# Mutational analysis of a minibinder against a bacterial cupin

A loop lysine stands out at this site on the target, a bacterial cupin, with its positive charge at the tip of a long hydrocarbon chain. The binder is a 64-residue helical miniprotein. All structures and binding outcomes here are computed, and none is measured.

Target sequence: MLPARLIKPLFFATLCTSLLGCTHGPQEVQTEQLLKTSHSWDGTAYETYPGTTPELTVLKITIPANTTLKWHTHPMPNVAYVLSGELMVETRSGHQTRLKPGQVLPELVNIPHRGTSGNSPVELIVFYAGAPGLPLSKPD

Starting binder sequence: QQNPNLTYDERNRLYQKRYEREYREKMRQKGGGKSPADSAQDMMFYVQEKMAKEQARQMRRAQQ

Co-folded model of the target and the binder:
Amino acid sequence: MLPARLIKPLFFATLCTSLLGCTHGPQEVQTEQLLKTSHSWDGTAYETYPGTTPELTVLKITIPANTTLKWHTHPMPNVAYVLSGELMVETRSGHQTRLKPGQVLPELVNIPHRGTSGNSPVELIVFYAGAPGLPLSKPD
Amino acid sequence: QQNPNLTYDERNRLYQKRYEREYREKMRQKGGGKSPADSAQDMMFYVQEKMAKEQARQMRRAQQ
């Protein structure tokens, strides 16, 4: 008389072994290229970096949900990494792009644009390749 | 006079806080009326412009 319960534990163990085999961490340095470009997201070619002493700035920016920022420009190359939330960015000419967590935006230089957050707050890390005496952004 | 023991980052944070207070005082005197998101971005524009102007002044003085 073989109880059916003896068969289930063996089947369970086989399934669990398969799941555990998929969780190994990395064994070497890994590199993922998130961005390499000579053009901003709308297709405009970047010109030059500011020709004076470099001043690097990194901001963490939090945009509340359902928020549209004012139109603005940046006078230097800059890139934004999306930590969380979703962001739509638009130009006055009607170009649009949407960003999700883990994506990097090659932002516009001296071209008016604005961002709009979705139903969740957006967190960004933004790097600016600037110079002393250049404001990071200007209202448009 | 600047505190000679401050790092570049520490000095810039003090200037940023000064210009933020300056902006809030200006808006208090005007009576305010903007949404919080608009006010925060306008303050950011003000502070960034003020810091850029101060840095330009410092660069001109260092070239004497």

The binder's second helix runs from this lysine, K70, along the target's proline-rich P132–P139 loop, while its first helix reaches target E55 on a strand. Each mutant is made from, and compared with, the current lead, initially the starting design.

Mutant 1. The Y8R+D42F variant is predicted to bind the target far worse, and no reliable bound structure emerges. In the lead, binder Y8 hydrogen-bonds to target E55, and binder D42 forms a salt bridge with target K70. Arginine could in principle pair with glutamate, but phenylalanine cannot balance a lysine's charge. The lost salt bridge is a plausible cause, though neither mutation is isolated.

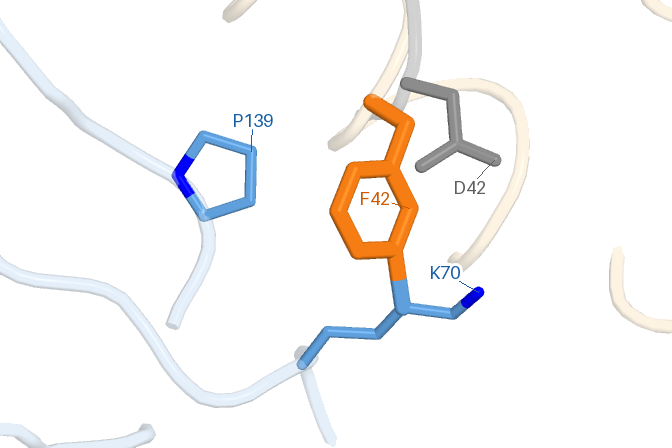
D42F near target K70 and P139, with the old side chain in gray, the new one in orange and target residues in blue. These views use one predicted model apiece and draw its polar contacts as dashes; the text counts only contacts that most of the models share.

Mutant 2. In the Y8D+K34R+Q41M+F45M variant, the modelled interaction is greatly weakened, leaving the binder's position uncertain. Binder Q41 ordinarily lies against target L69 and K70 and hydrogen-bonds to the K70 backbone, while binder F45 rests on target H72, S137, K138 and P139. Methionine supplies neither the amide nor the ring. Y8D also puts an acid by target E55, and K34R keeps a positive charge near target K70.

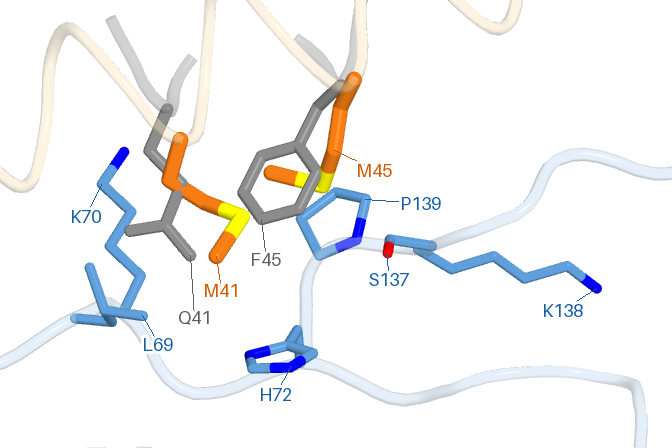
F45M and Q41M with target L69, K70, H72, S137, K138 and P139.

Mutant 3. The result for D38Q+Q41L is much poorer predicted binding, without a dependable model of the complex. D38Q removes a negative charge that sits against target K70, and leucine at binder position 41 cannot reproduce the glutamine's bond to that lysine's backbone. Either loss could be responsible.

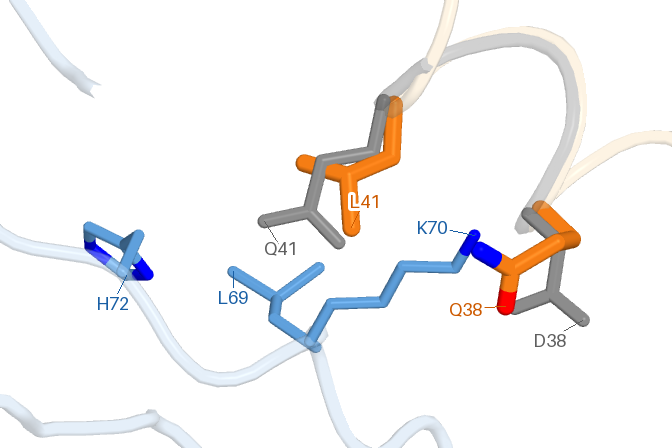
Q41L and D38Q overlaid on the lead's pose, with target L69, K70 and H72.

Mutant 4. According to the model, A56L likely enhances binding. The binder's alanine only grazes target G133, whereas the longer leucine packs against it, probably covering backbone that glycine leaves exposed. Elsewhere, binder Y8 gains packing on target E55, and the like charges of binder K34 and target K70 are no longer close. This mutant becomes the current lead.

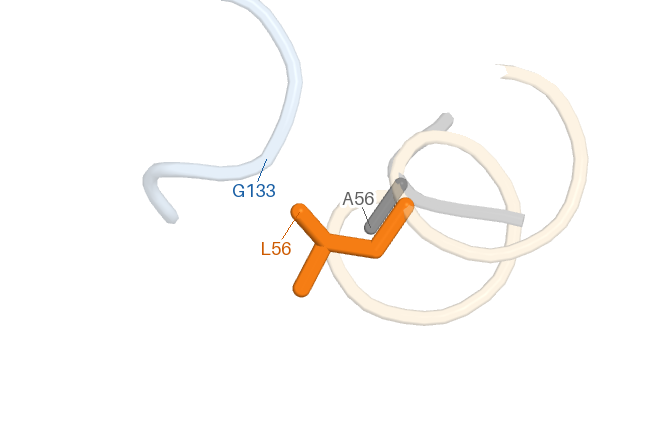
A56L beside target G133.

Mutant 5. F45Y+Q48H is predicted to destabilize the complex severely, and no clear binding mode remains. Tyrosine adds a hydroxyl to the binder ring that rests on target H72 and S137–P139. Histidine replaces a flexible glutamine that touches target P135 and L136 and hydrogen-bonds to the S137 backbone. The hydroxyl may lack room, or the rigid histidine may miss that bond.

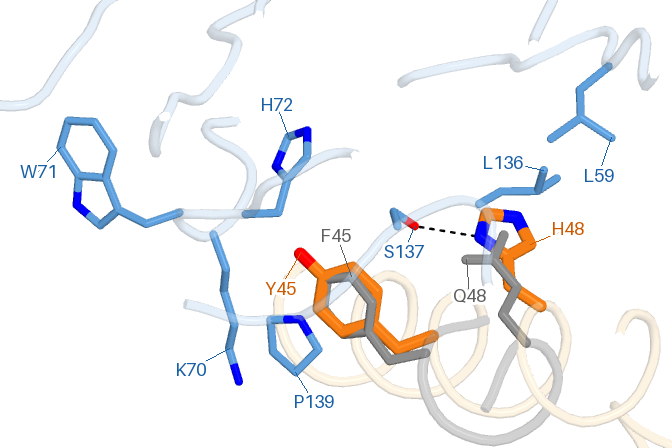
F45Y and Q48H with target L59, K70, W71, H72, L136, S137 and P139.

Mutant 6. The A37F+F45W+Q55M+M59I variant is expected to bind far worse and cannot be placed with confidence. It enlarges the ring at binder position 45 and adds another at 37, where alanine scarcely reaches target T67. Q55M removes the binder amide that bonds to target E55 and the G133 backbone, while M59I puts a branched residue against target P132. Both crowding and lost hydrogen bonds are possible.

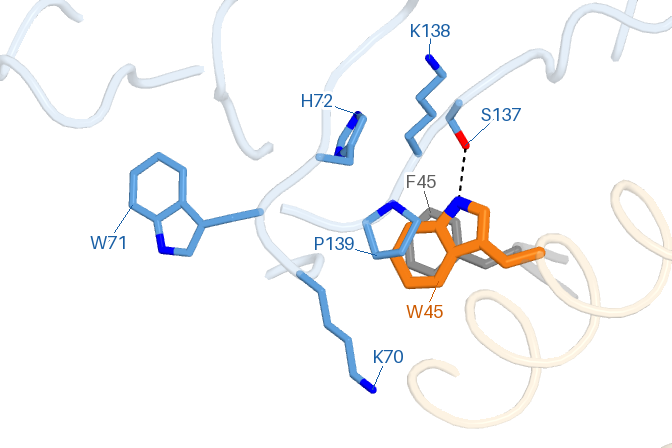
F45W with target K70, W71, H72, S137, K138 and P139.

Mutant 7. With D38Q+F45M+Q48M+Q55H, the computed interaction is much weaker and its geometry unresolved. The binder gives up an acid beside target K70, the ring on target H72 and P139, and the amides that bond to target S137, E55 and G133. The disturbance spans the interface, so no single cause can be assigned.

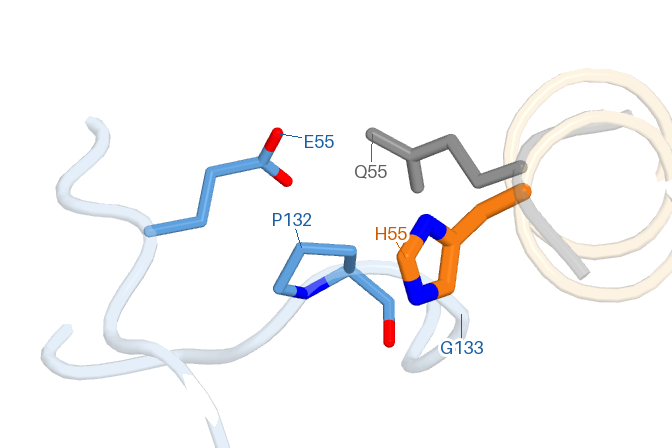
Q55H overlaid on the lead's pose, with target E55, P132 and G133.

Mutant 8. The result for Q48N+Q55N is improved predicted binding. Both amides shorten by one carbon. Binder N48 stays on target L136, leaves P135 and bonds to the S137 side chain instead of its backbone. Binder N55 keeps the target E55 bond and P132 contact and adds packing on E55, but loses the bond to G133. Target G133 now pairs backbone to backbone with binder A52, and binder F45 also reaches target K70. The shorter side chains may let the helix settle closer. Both mutations enter the current lead.

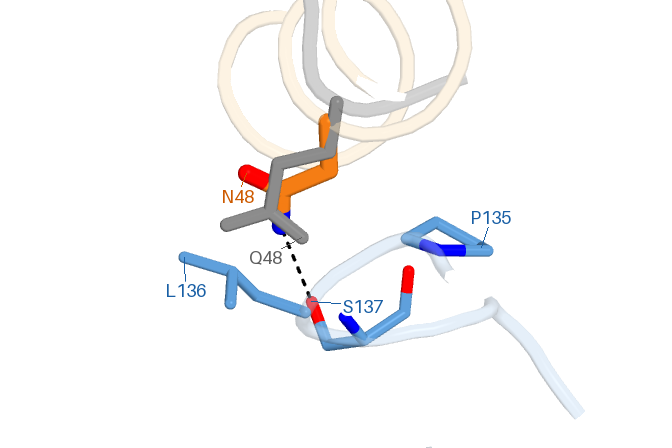
Q48N with target P135, L136 and S137.

Mutant 9. According to the model, Y8R+F45V+E49R+A52Q likely diminishes binding drastically, with no credible complex formed. Valine lacks the reach of binder F45, and glutamine may crowd target G133–P135, against which binder A52 fits. The arginines replace the tyrosine bonded to target E55 and a glutamate at the fringe of target P135.

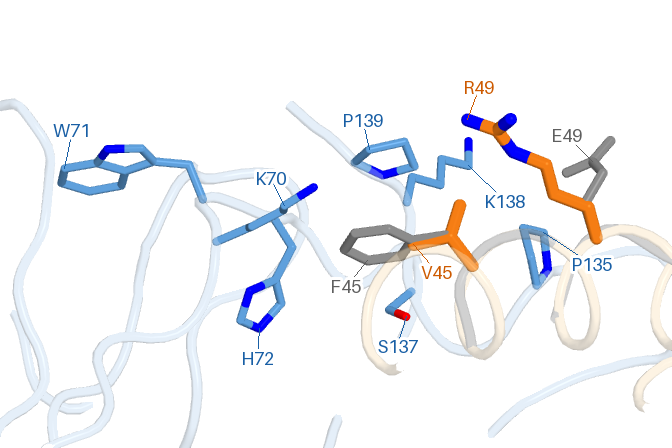
F45V and E49R overlaid on the lead's pose, with target K70, W71, H72, P135, S137, K138 and P139.

Mutant 10. F45V+A52S strongly destabilizes the modelled complex, which no longer has a well-defined arrangement. Serine is little larger than alanine, but it brings a hydroxyl to the binder's largely nonpolar contact with target G133–P135. Valine probably leaves a gap over target H72 and P139. Their separate effects are unknown.

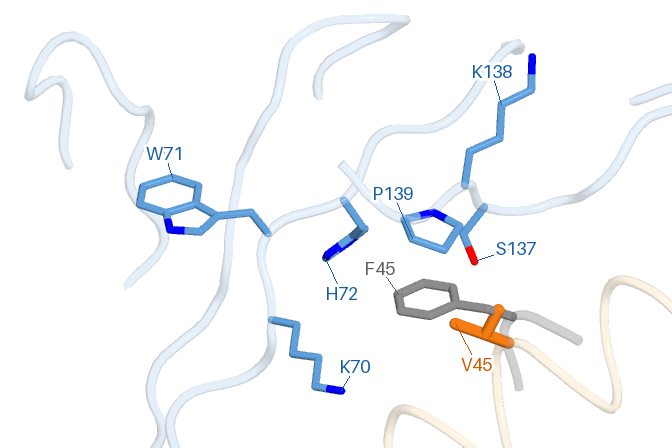
F45V with target K70, W71, H72, S137, K138 and P139.

Mutant 11. The K34G variant is predicted to bind about as well as the current lead. Neither lysine nor glycine at this binder loop position makes a persistent target contact. The lysine is already clear of target K70, so there is presumably little repulsion to relieve. The mutation is not kept.

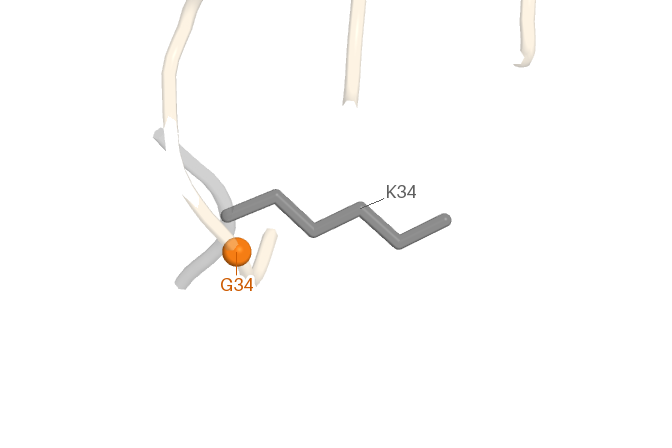
K34G, with no target residue close enough to be drawn.

Mutant 12. In the F45I variant, the predicted interaction is greatly weakened, and the binder has no reliable placement. This single mutation isolates the binder ring that spans target K70, H72 and S137–P139. Isoleucine is also hydrophobic, so the loss suggests that the site needs a broad, flat shape. The same loss may contribute in the earlier mutants that remove the ring.

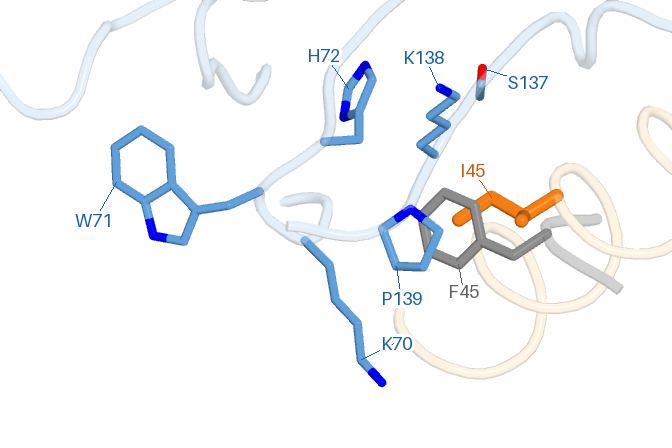
F45I with target K70, W71, H72, S137, K138 and P139.

Mutant 13. The result for Q41R is far poorer computed binding, with no trustworthy bound structure. The binder's glutamine lies along target L69 and K70 and bonds to the K70 backbone. Arginine can donate hydrogen bonds, but it is longer and brings positive charge toward the lysine. Since the other replacements here are neutral, a specific fit of the amide is the more general inference.

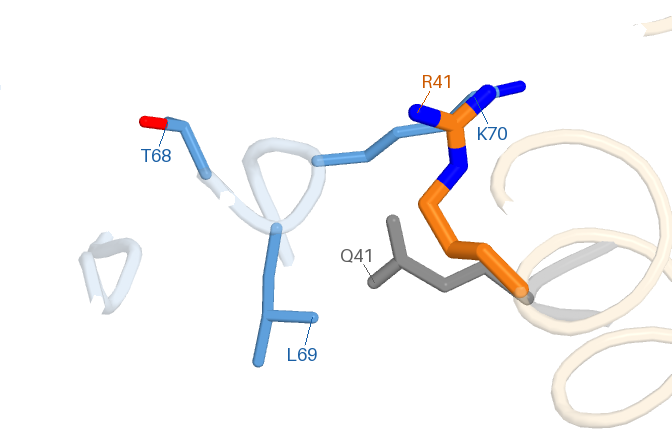
Q41R overlaid on the lead's pose, with target T68, L69 and K70.

Mutant 14. According to the model, N12K+F45Y+N48F+E49I likely reduces binding sharply, and the pose is indeterminate. N48F replaces the binder amide bonded to target S137 with a bulky ring, and F45Y again adds a hydroxyl near target H72. Binder N12 and E49 only brush target E55 and P135, respectively, making their mutations less obvious causes.

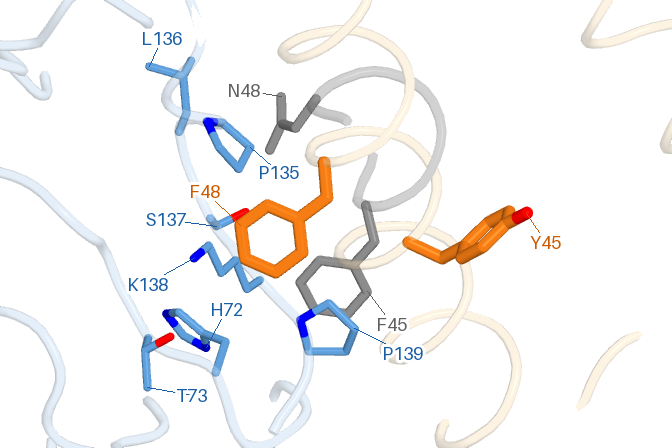
F45Y and N48F overlaid on the lead's pose, with target H72, T73 and P135–P139.

Mutant 15. Q41D+F45I+E49G+L56Y is predicted to destabilize the complex markedly, yielding no convincing binding mode. F45I alone suffices for such a loss, so little can be learned about the rest. Q41D shortens the binder side chain that reaches the target K70 backbone, E49G may loosen the helix, and L56Y adds bulk over target G133.

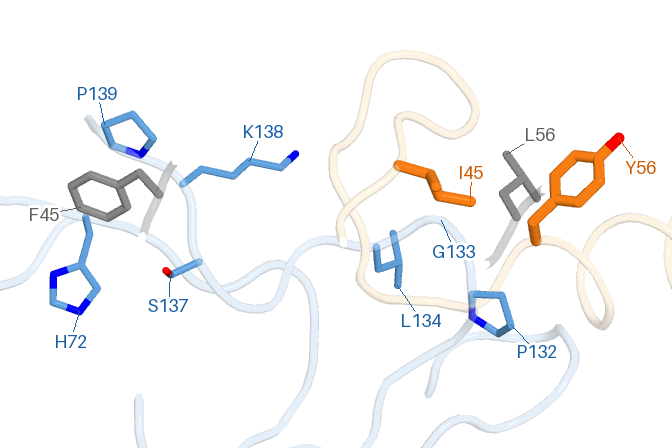
F45I and L56Y overlaid on the lead's pose, with target H72, P132–L134 and S137–P139.

Mutant 16. The R18Q+A37I+Q58E+M59L variant is predicted to bind the target better. Binder I37 packs on target T67, which alanine does not consistently reach. Binder L59 keeps the methionine's contact with target P132 and adds T53, although binder N55 loses its packing on target E55. Binder positions 18 and 58 make no stable contact before or after. New hydrophobic packing at both ends of the interface is a plausible explanation, but no mutation is isolated. All four enter the current lead.

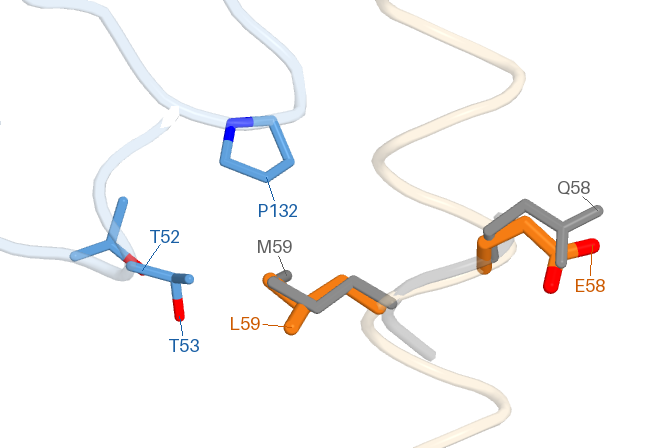
M59L and Q58E with target T52, T53 and P132.

Mutant 17. In the N48Q variant, the modelled interaction is essentially preserved. In this lead, binder N48 touches target P135 and L136 and bonds to S137. Glutamine gives up P135, keeps the rest and adds a bond to the S137 backbone. Either amide appears to suit, hinting that the earlier gain owes more to Q55N, though the background now differs. The lead retains N48.

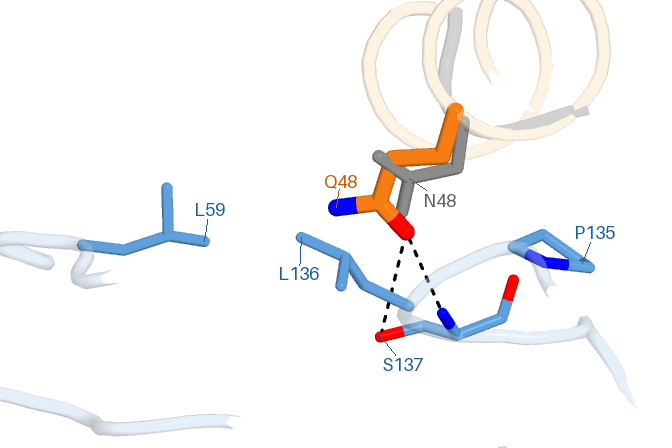
N48Q with target L59, P135, L136 and S137.

Mutant 18. The result for D38E+F45T+E49F+A52Q is much poorer predicted binding, without a dependable pose. D38E keeps the charge beside target K70, but small, polar threonine is unlikely to cover target H72 and P139 as binder F45 does. E49F and A52Q also add bulk near target P135.

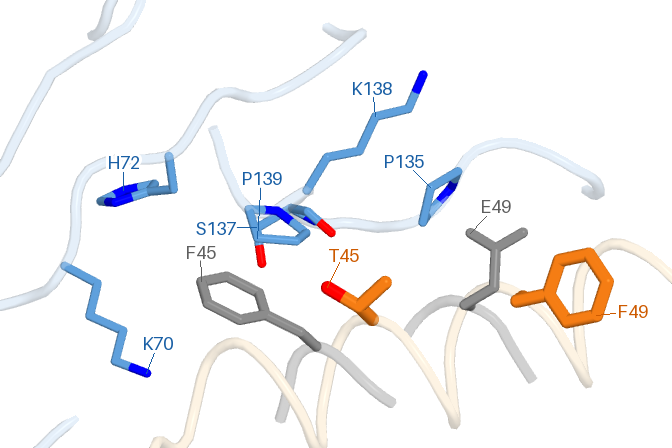
F45T and E49F overlaid on the lead's pose, with target K70, H72, P135, S137, K138 and P139.

Mutant 19. According to the model, D38T+Q41E+E49F+A52P likely diminishes binding severely, leaving no well-supported complex. Proline tends to break a helix and may disrupt the backbone bond between binder A52 and target G133. Glutamate at binder position 41 cannot donate a hydrogen bond to the target K70 backbone. D38T removes an acid beside that lysine, and E49F adds a ring near target P135. Any of these may contribute.

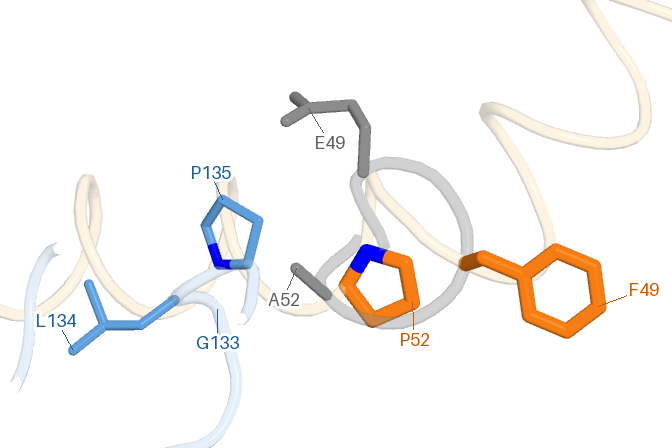
A52P and E49F overlaid on the lead's pose, with target G133, L134 and P135.

The best design overall is mutant 16, which carries R18Q+A37I+Q48N+Q55N+A56L+Q58E+M59L. It is predicted to bind far better than the starting design, and its interface is modelled with confidence.

Final binder sequence: QQNPNLTYDERNRLYQKQYEREYREKMRQKGGGKSPIDSAQDMMFYVNEKMAKENLRELRRAQQ

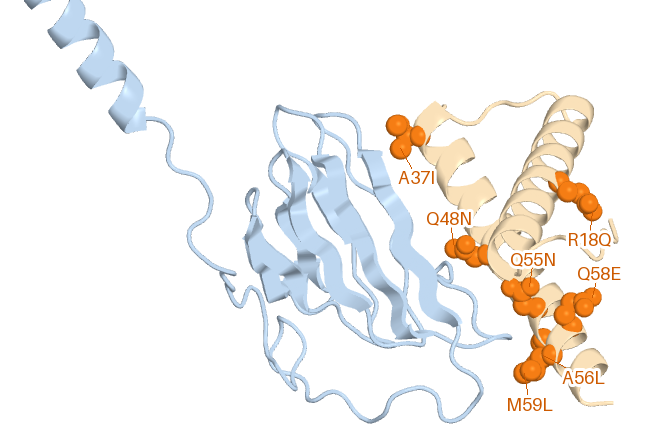
The final complex, with the target in pale blue, the binder in pale orange and side chains that differ from the start as orange spheres.

The predictions favor a binder with phenylalanine at position 45, over target H72 and S137–P139, and glutamine at 41, bonded to the target K70 backbone. Single mutations support both. Combined mutations give less direct support to binder acids at 38 and 42 beside target K70, tyrosine at 8 on target E55, and a small alanine at 52 against target G133–P135. Amides suit binder position 48, where either asparagine or glutamine bonds to target S137, and position 55, where asparagine bonds to target E55. At the edges, the predictions favor aliphatic binder residues: leucine at 56 on target G133 and, less certainly, isoleucine at 37 on target T67 and leucine at 59 on target T53 and P132.

They disfavor isoleucine at binder position 45 and arginine at 41. Other replacements at these positions, including larger rings at 45, are best avoided too, as are changes at 52 and loss of the acids, although these appear only in combinations.